# Mutating a helical minibinder against coproheme decarboxylase

A methionine stood out at this site on coproheme decarboxylase, an enzyme of heme biosynthesis. It projected from a helix, with small residues beside it and charged side chains around the margins. An 80-residue minibinder lay across this patch.

Target sequence: MRPPRRGTCRRGRRSRHRSCGHGSGRGCASVTGVSTPHEPVMPSSGWGVAHLMLRAKPDEGTGLPIQAALRSFTEAAPHNQVRAFSVLGGRADFGLMLVAPDLHHLDVAVKGVTSGPVEVVYSYLSITEESEYRATEADERARLVELGEDDVDAKLAEWSERIAHYREMRVHPDLPVRKLLCFYPMSKRREGDDNWYALSFDERRALMMGHGTLGRKFAGRVTQLITGSTGLDDWEWGVTLFSDDLAALKEIVYEMRFDEVSTRFGEFGPFYVGLVMDPAEVLERVGLQ

Starting binder sequence: SEEERLEELYRRFQRIFKKLYKRAKDGGISPKTFFSFVYKFEYLLEEYADLLDDGNDEDIEDLLEKMEKYLDDFEDEHGI

Co-folded model of the target and the binder:
Amino acid sequence: MRPPRRGTCRRGRRSRHRSCGHGSGRGCASVTGVSTPHEPVMPSSGWGVAHLMLRAKPDEGTGLPIQAALRSFTEAAPHNQVRAFSVLGGRADFGLMLVAPDLHHLDVAVKGVTSGPVEVVYSYLSITEESEYRATEADERARLVELGEDDVDAKLAEWSERIAHYREMRVHPDLPVRKLLCFYPMSKRREGDDNWYALSFDERRALMMGHGTLGRKFAGRVTQLITGSTGLDDWEWGVTLFSDDLAALKEIVYEMRFDEVSTRFGEFGPFYVGLVMDPAEVLERVGLQ
Amino acid sequence: SEEERLEELYRRFQRIFKKLYKRAKDGGISPKTFFSFVYKFEYLLEEYADLLDDGNDEDIEDLLEKMEKYLDDFEDEHGI
């Protein structure tokens, strides 16, 4: 798998967030103005992710506390990210995708949202992660040698830089800004001959590489973020698709049905599709302004 | 169109993939050969995606011909 061709993806490796301002005569107070913040709880790899699918309860209050919780969340740290969306089709009223390095920030934000005038229809906890099935430097060297390429070492160096960039974007993503979002959880079967976890590593790697070809086919039309939840949820992975075109979302999922991994091993949970908007706009749409 | 031709080549890749997976399960082809097939085609798809961003029609057609030749040669070599 090759890295994306973006040059410098993000400038500002901002390890500092200025939300904890230094007021004269005060220590570093928590964002909420309550007790001293906990020590951060950060995964050793990847960032925490929460998906919430919600039904609005406008007769029970306004969306102001929800807006405040989301604002406090995005202000608490530079990599805290929110995508709000209006759910199409009535399976829920609206949804939120929250990403944070510090799990305390996720916890506070989720509780701030769910204490508002809403009902939780579905919730999902996951972590961003690197694929264990990626091609290695040895795999790429073998390919270049078999093709008879000149300058193998130089091409490997270029390849390695590209794949390092791709890995960084996968583990520490900047969430795309697109008009549409689709979320669904999924797992791999463990039934009879269709037991994913009984396959050899080489078999799983080849199958997953083949599955990845579909993402490449839809490059530019659909961006996919896969997050891991084995041990964190009843489902093993969360799939978030971003696009400007509902037909493209339908196409990529339909094509997955024919892919060997999905055909034999895929189990899919409920699909939530929505229009991405600012949080305030989403709340207005569902009557919680 | 170029999109239609890519679709045809991708479906052809999927058919070969399914046959190779079955052979690999039965011991009729090495896992290394199976992985190599998938990796090389994946690489060509990544080149196609890159050319959609900043390539021209001639480069895209050359790549599609390369994909087709790769599948032809692989099928001939492995009796598929």

That methionine, target M209, met F35, V38 and E42 on the binder's second helix, which also reached target D139, E140, R143 and R216. On the binder's first helix, Y10, F13, F17 and Y21 formed an aromatic row over target L207, G210, T213 and their neighbours, while E7 made a salt bridge with target K217.

All structures and binding changes here came from a model's predictions, and none was measured. Each trial was compared with the reference, meaning the best design up to that point.

## Trial 1: V38W and Y43W

The model suggested that V38W with Y43W hindered recognition of the target. In the reference, these second-helix residues rested against target M209 and R143, respectively. The double mutant could not be placed reliably, leaving no new contacts to inspect. Tryptophan may have been too bulky, particularly in place of valine, but the two effects could not be separated. Neither mutation was kept.

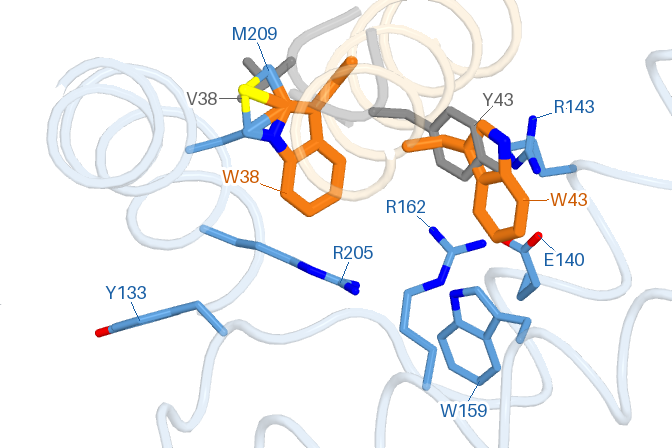
Binder mutations V38W and Y43W, with old side chains in gray, new ones in orange, and target residues including R143, W159 and M209 in blue. Dashes in these pictures mark polar contacts in a single prediction; some don't hold up in repeat predictions, and the text doesn't count them.

## Trial 2: F13H and K18E

With F13H and K18E introduced, the reference was predicted to remain the better binder. On the first helix, F13 had leaned on target T213, while K18 only grazed target F258 and E260. The variant's binding position was uncertain. Histidine may have weakened a nonpolar contact, or glutamate may have been repelled by target E260. Both were dropped.

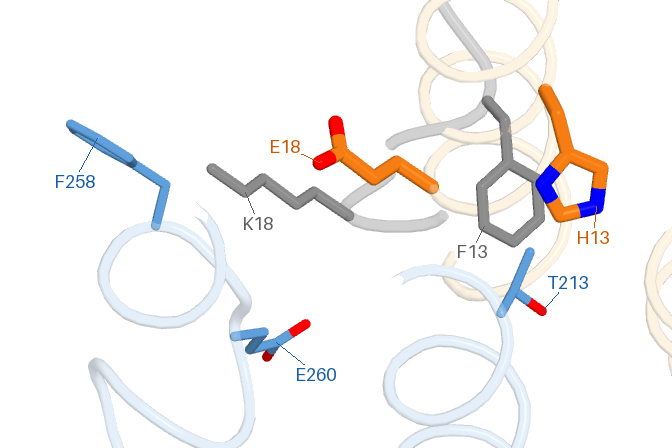
Binder mutations F13H and K18E with target T213, F258 and E260.

## Trial 3: F41L

According to the prediction, the F41L variant bound the target worse than the reference. Binder F41, on the second helix, had no consistent target contact, and the variant gave no dependable complex, so contacts did not explain the loss. The ring may have supported the binder's own fold. F41 stayed.

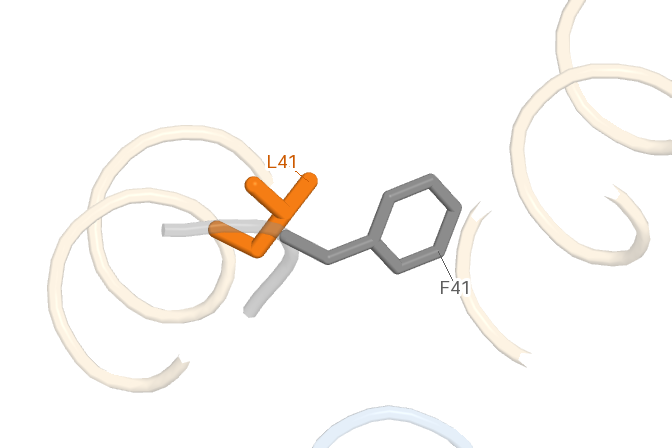
Binder mutation F41L, with no target residue near enough to be drawn.

## Trial 4: K40Q

Variant K40Q, modelled against the target, showed a gain in predicted affinity. On the second helix, K40 had formed a salt bridge with target E146 while lying against target R143. Glutamine gave up the salt bridge, stayed against R143 and hydrogen-bonded to it. A neutral hydrogen-bond acceptor probably suited the arginine better than another positive charge. This variant became the reference.

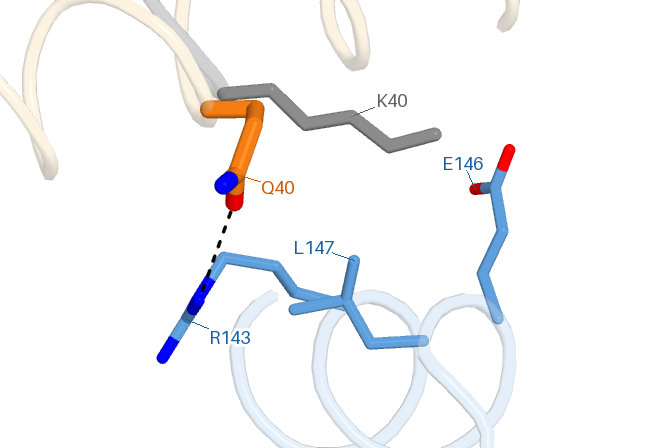
Binder mutation K40Q with target R143, E146 and L147.

## Trial 5: Y39W

Carrying Y39W, the binder formed a weaker predicted interaction than the reference did. Y39 on the second helix had nestled among target A135, D139, R143 and M209, with hydrogen bonds to target E140 and W159. No trustworthy arrangement emerged for tryptophan. Its larger ring and lack of a hydroxyl probably fitted this partly polar niche poorly. Y39 was retained.

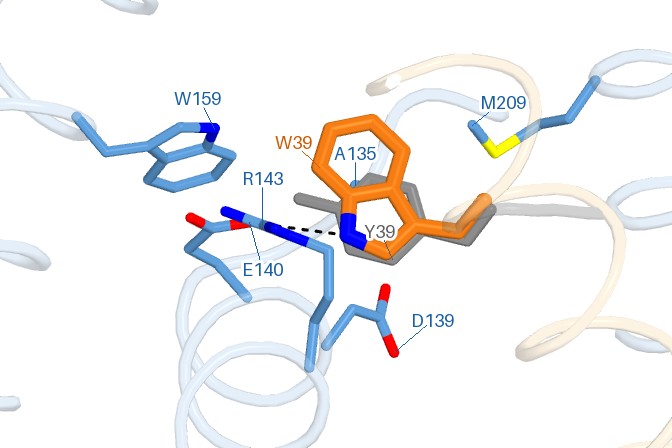
Binder mutation Y39W with target A135, D139, E140, R143, W159 and M209.

## Trial 6: P31I

The model suggested that P31I enhanced recognition of the target. Early in the second helix, proline had only brushed target D202, whereas isoleucine lay against both D202 and E203. The branched side chain plausibly reached further over the carbon portions of these acidic residues. P31I joined K40Q in the reference.

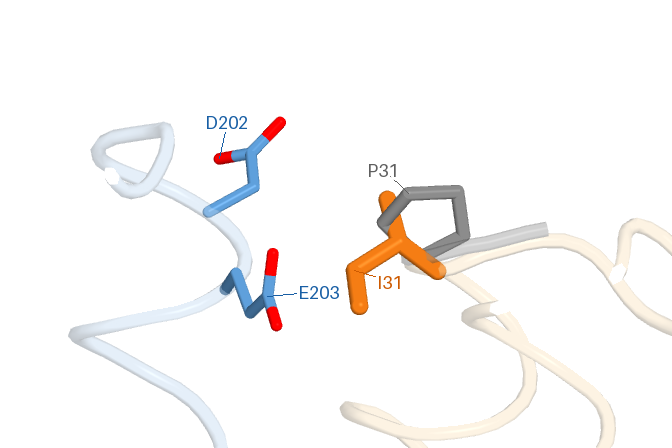
Binder mutation P31I with target D202 and E203.

## Trial 7: K32V and L45H

Once K32V and L45H went in, the reference was expected to be the better binder by a wide margin. Both sat on the second helix, where K32 had no lasting target contact and L45 touched target T213 and R216. The model could not settle on a complex. Histidine may have fitted badly beside the arginine, or valine, a poor helix former, may have disturbed the binder. Both were discarded.

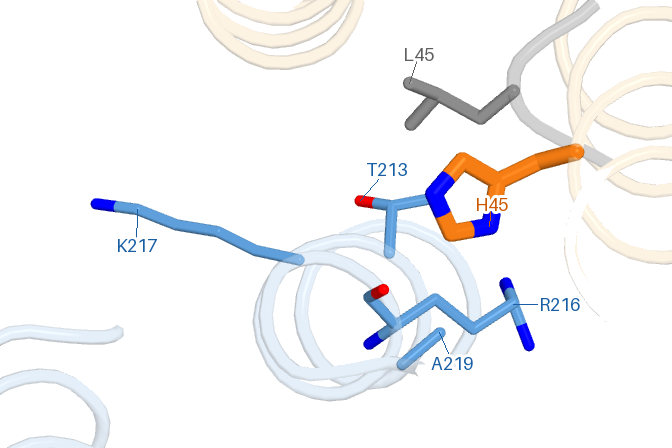
Binder mutation L45H with target T213, R216, K217 and A219.

## Trial 8: V38F

According to the prediction, the V38F variant bound far worse than the reference. Binder V38 had sat directly against target M209, and with phenylalanine the binder could not be positioned with confidence. Together with the tryptophan in trial 1, this single mutation suggested that the helices approached too closely here to admit an aromatic ring. It was not carried forward.

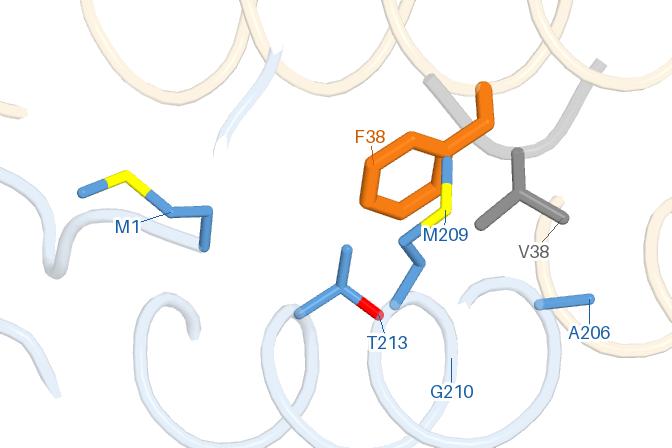
Binder mutation V38F with target A206, M209, G210 and T213.

## Trial 9: L45S

Variant L45S, assessed against the target, showed essentially no change in computed affinity. Serine kept leucine's contact with target R216 but no longer reached target T213. Elsewhere, binder F41 came against T213, and binder Y10 lost its hydrogen bond to that residue. These shifts may have offset one another. Leucine appeared dispensable, so its removal alone was unlikely to explain trial 7. The reference kept L45.

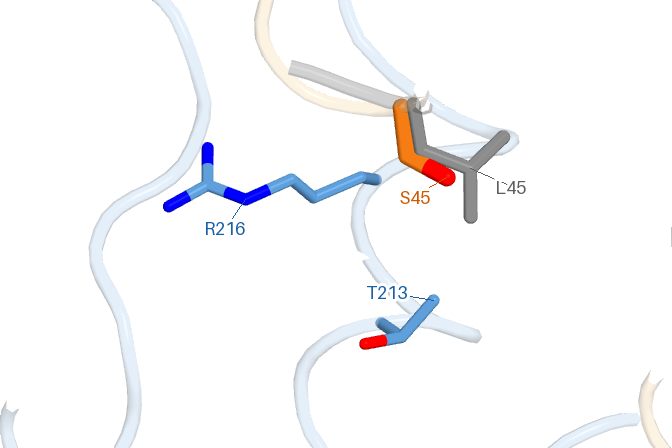
Binder mutation L45S with target T213 and R216.

## Trial 10: Y21R and L52I

Carrying Y21R and L52I, the binder formed a much weaker modelled interaction than the reference did. Y21 on the first helix had contacted target E203, L207 and E260 and hydrogen-bonded to target E203 and R264. Arginine retained only E260, adding a salt bridge to it. On the second helix, L52I removed a faint contact with target A219. The lost tyrosine network seemed the likelier cause, although the pairing left this unproven. Neither mutation was kept.

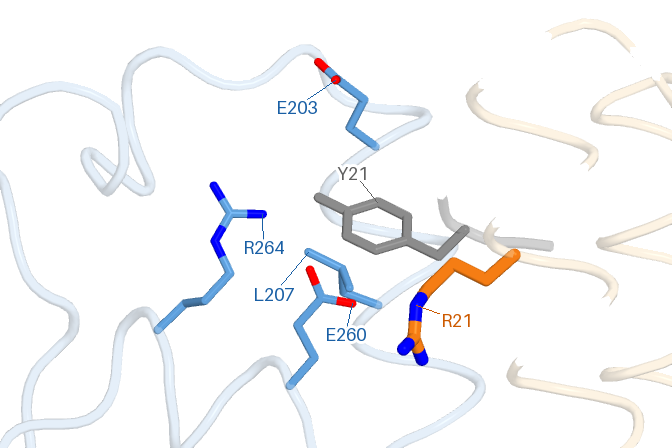
Binder mutation Y21R with target E203, L207, E260 and R264.

## Trial 11: S36M and E42M

The model suggested that S36M with E42M improved recognition of the target. On the second helix, S36 had made no regular target contact, whereas M36 reached target A142 and R143. M42 gave up glutamate's salt bridge with target R216, stayed against target M209, T213 and R216, and added G212. Flexible, nonpolar methionines probably covered the shallow surfaces at alanine and glycine well, though neither could be credited alone. Both entered the reference.

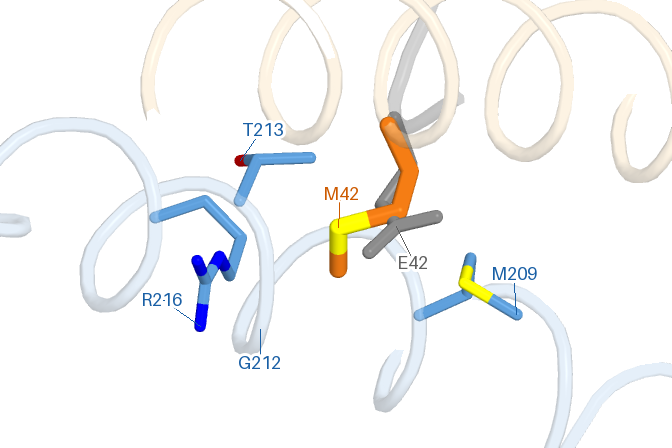
Binder mutation E42M with target M209, G212, T213 and R216.

## Trial 12: Y43H and M67I

With Y43H and M67I in place, the variant was predicted to roughly match the reference. On the second helix, H43 preserved tyrosine's packing and hydrogen bond with target R143 and added a hydrogen bond to target E140. Binder position 67, on the third helix, had no stable target contact with either side chain. The extra bond may only have repaid the cost of displacing water. The reference was unchanged.

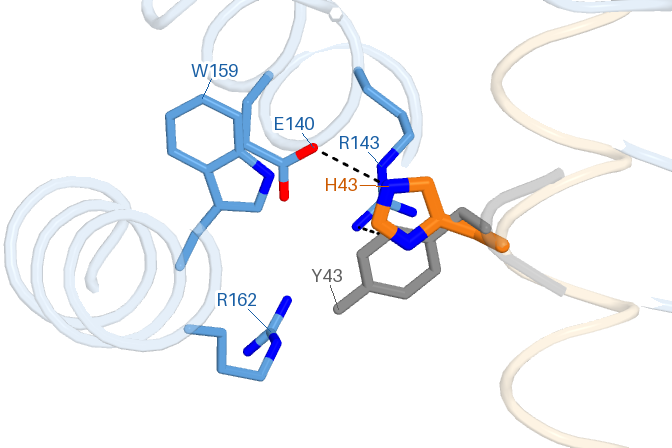
Binder mutation Y43H with target E140, R143, W159 and R162.

## Trial 13: F35Y and V38A

According to the prediction, the variant with F35Y and V38A bound better than the reference. On the second helix, Y35 kept the ring's contacts with target D139, R205, A206 and M209, lost A135, and gained hydrogen bonds to D139 and R205. Binder A38 still touched M209, and binder F34 newly reached target L207. The hydroxyl probably satisfied the charged rim, while alanine may have allowed closer seating, but their shares were not isolated. Both were carried forward.

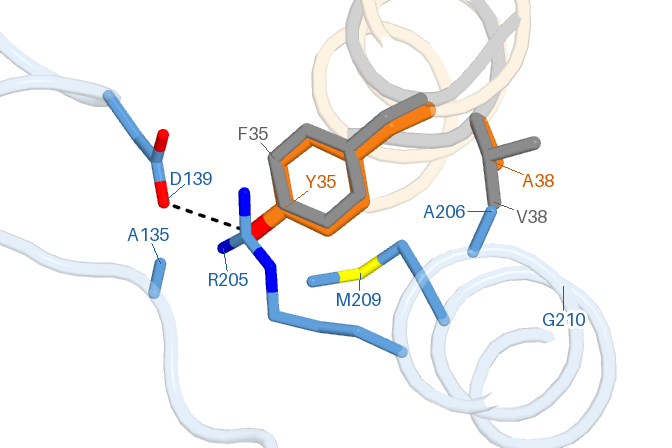
Binder mutations F35Y and V38A with target D139, R205, A206 and M209.

## Trial 14: Y21L and Y39L

The variant with Y21L and Y39L, modelled against the target, showed a large loss in predicted affinity. Binder L21 still touched target L207 and E260 but lacked the hydrogen bonds to E203 and R264. Binder L39 retained only target R143 and M209, losing the bonds to E140 and W159.

Nearby, binder Y35 lost its hydrogen bonds, M36 shifted from target A142 to D139, and Y43 gained a hydrogen bond to target W159. Leucine apparently preserved some packing without replacing the polar network, though either mutation could have dominated. Both tyrosines stayed.

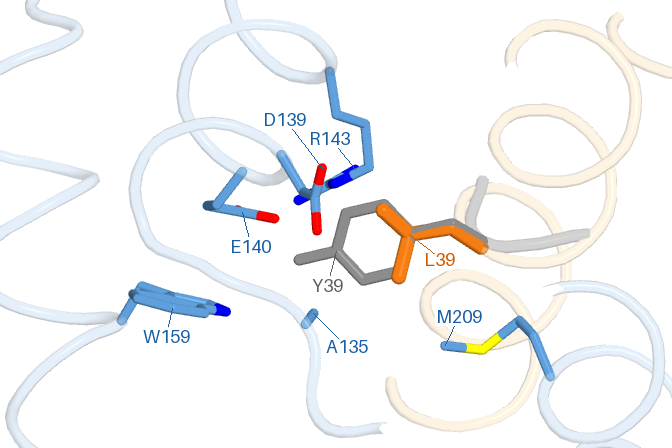
Binder mutation Y39L with target A135, D139, E140, R143, W159 and M209.

## The final design

The best design came from trial 13 and carried P31I, F35Y, S36M, V38A, K40Q and E42M, all on the second helix. It was predicted to bind far better than the start, with a confidently modelled interface.

Final binder sequence: SEEERLEELYRRFQRIFKKLYKRAKDGGISIKTFYMFAYQFMYLLEEYADLLDDGNDEDIEDLLEKMEKYLDDFEDEHGI

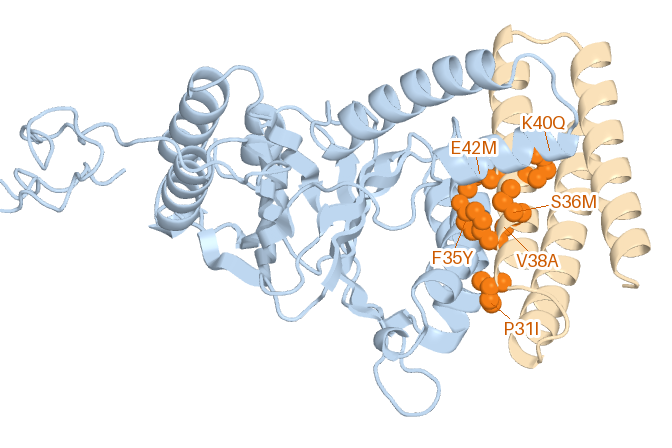
The whole final complex, with the target in pale blue, the binder in pale orange and side chains that differ from the start as orange spheres.

## What the target wanted from a binder

The predictions favored nonpolar packing around target M209, bordered by tyrosines that both packed and hydrogen-bonded. Binder Y21 bonded to target E203 and R264, Y35 to target D139 and R205, and Y39 to target E140 and W159. They also favored a small side chain at binder position 38, isoleucine at 31, neutral glutamine at 40 and methionines at 36 and 42. Evidence for positions 21, 35, 36 and 42, and for alanine at 38, came only from paired mutations.

The predictions argued against aromatic bulk at binder position 38, tryptophan at 39 and leucine in place of F41. Pairs that removed Y21, or that introduced histidine at 13 or 45, also fared poorly. Serine at 45 and histidine at 43 were tolerated without a predicted gain.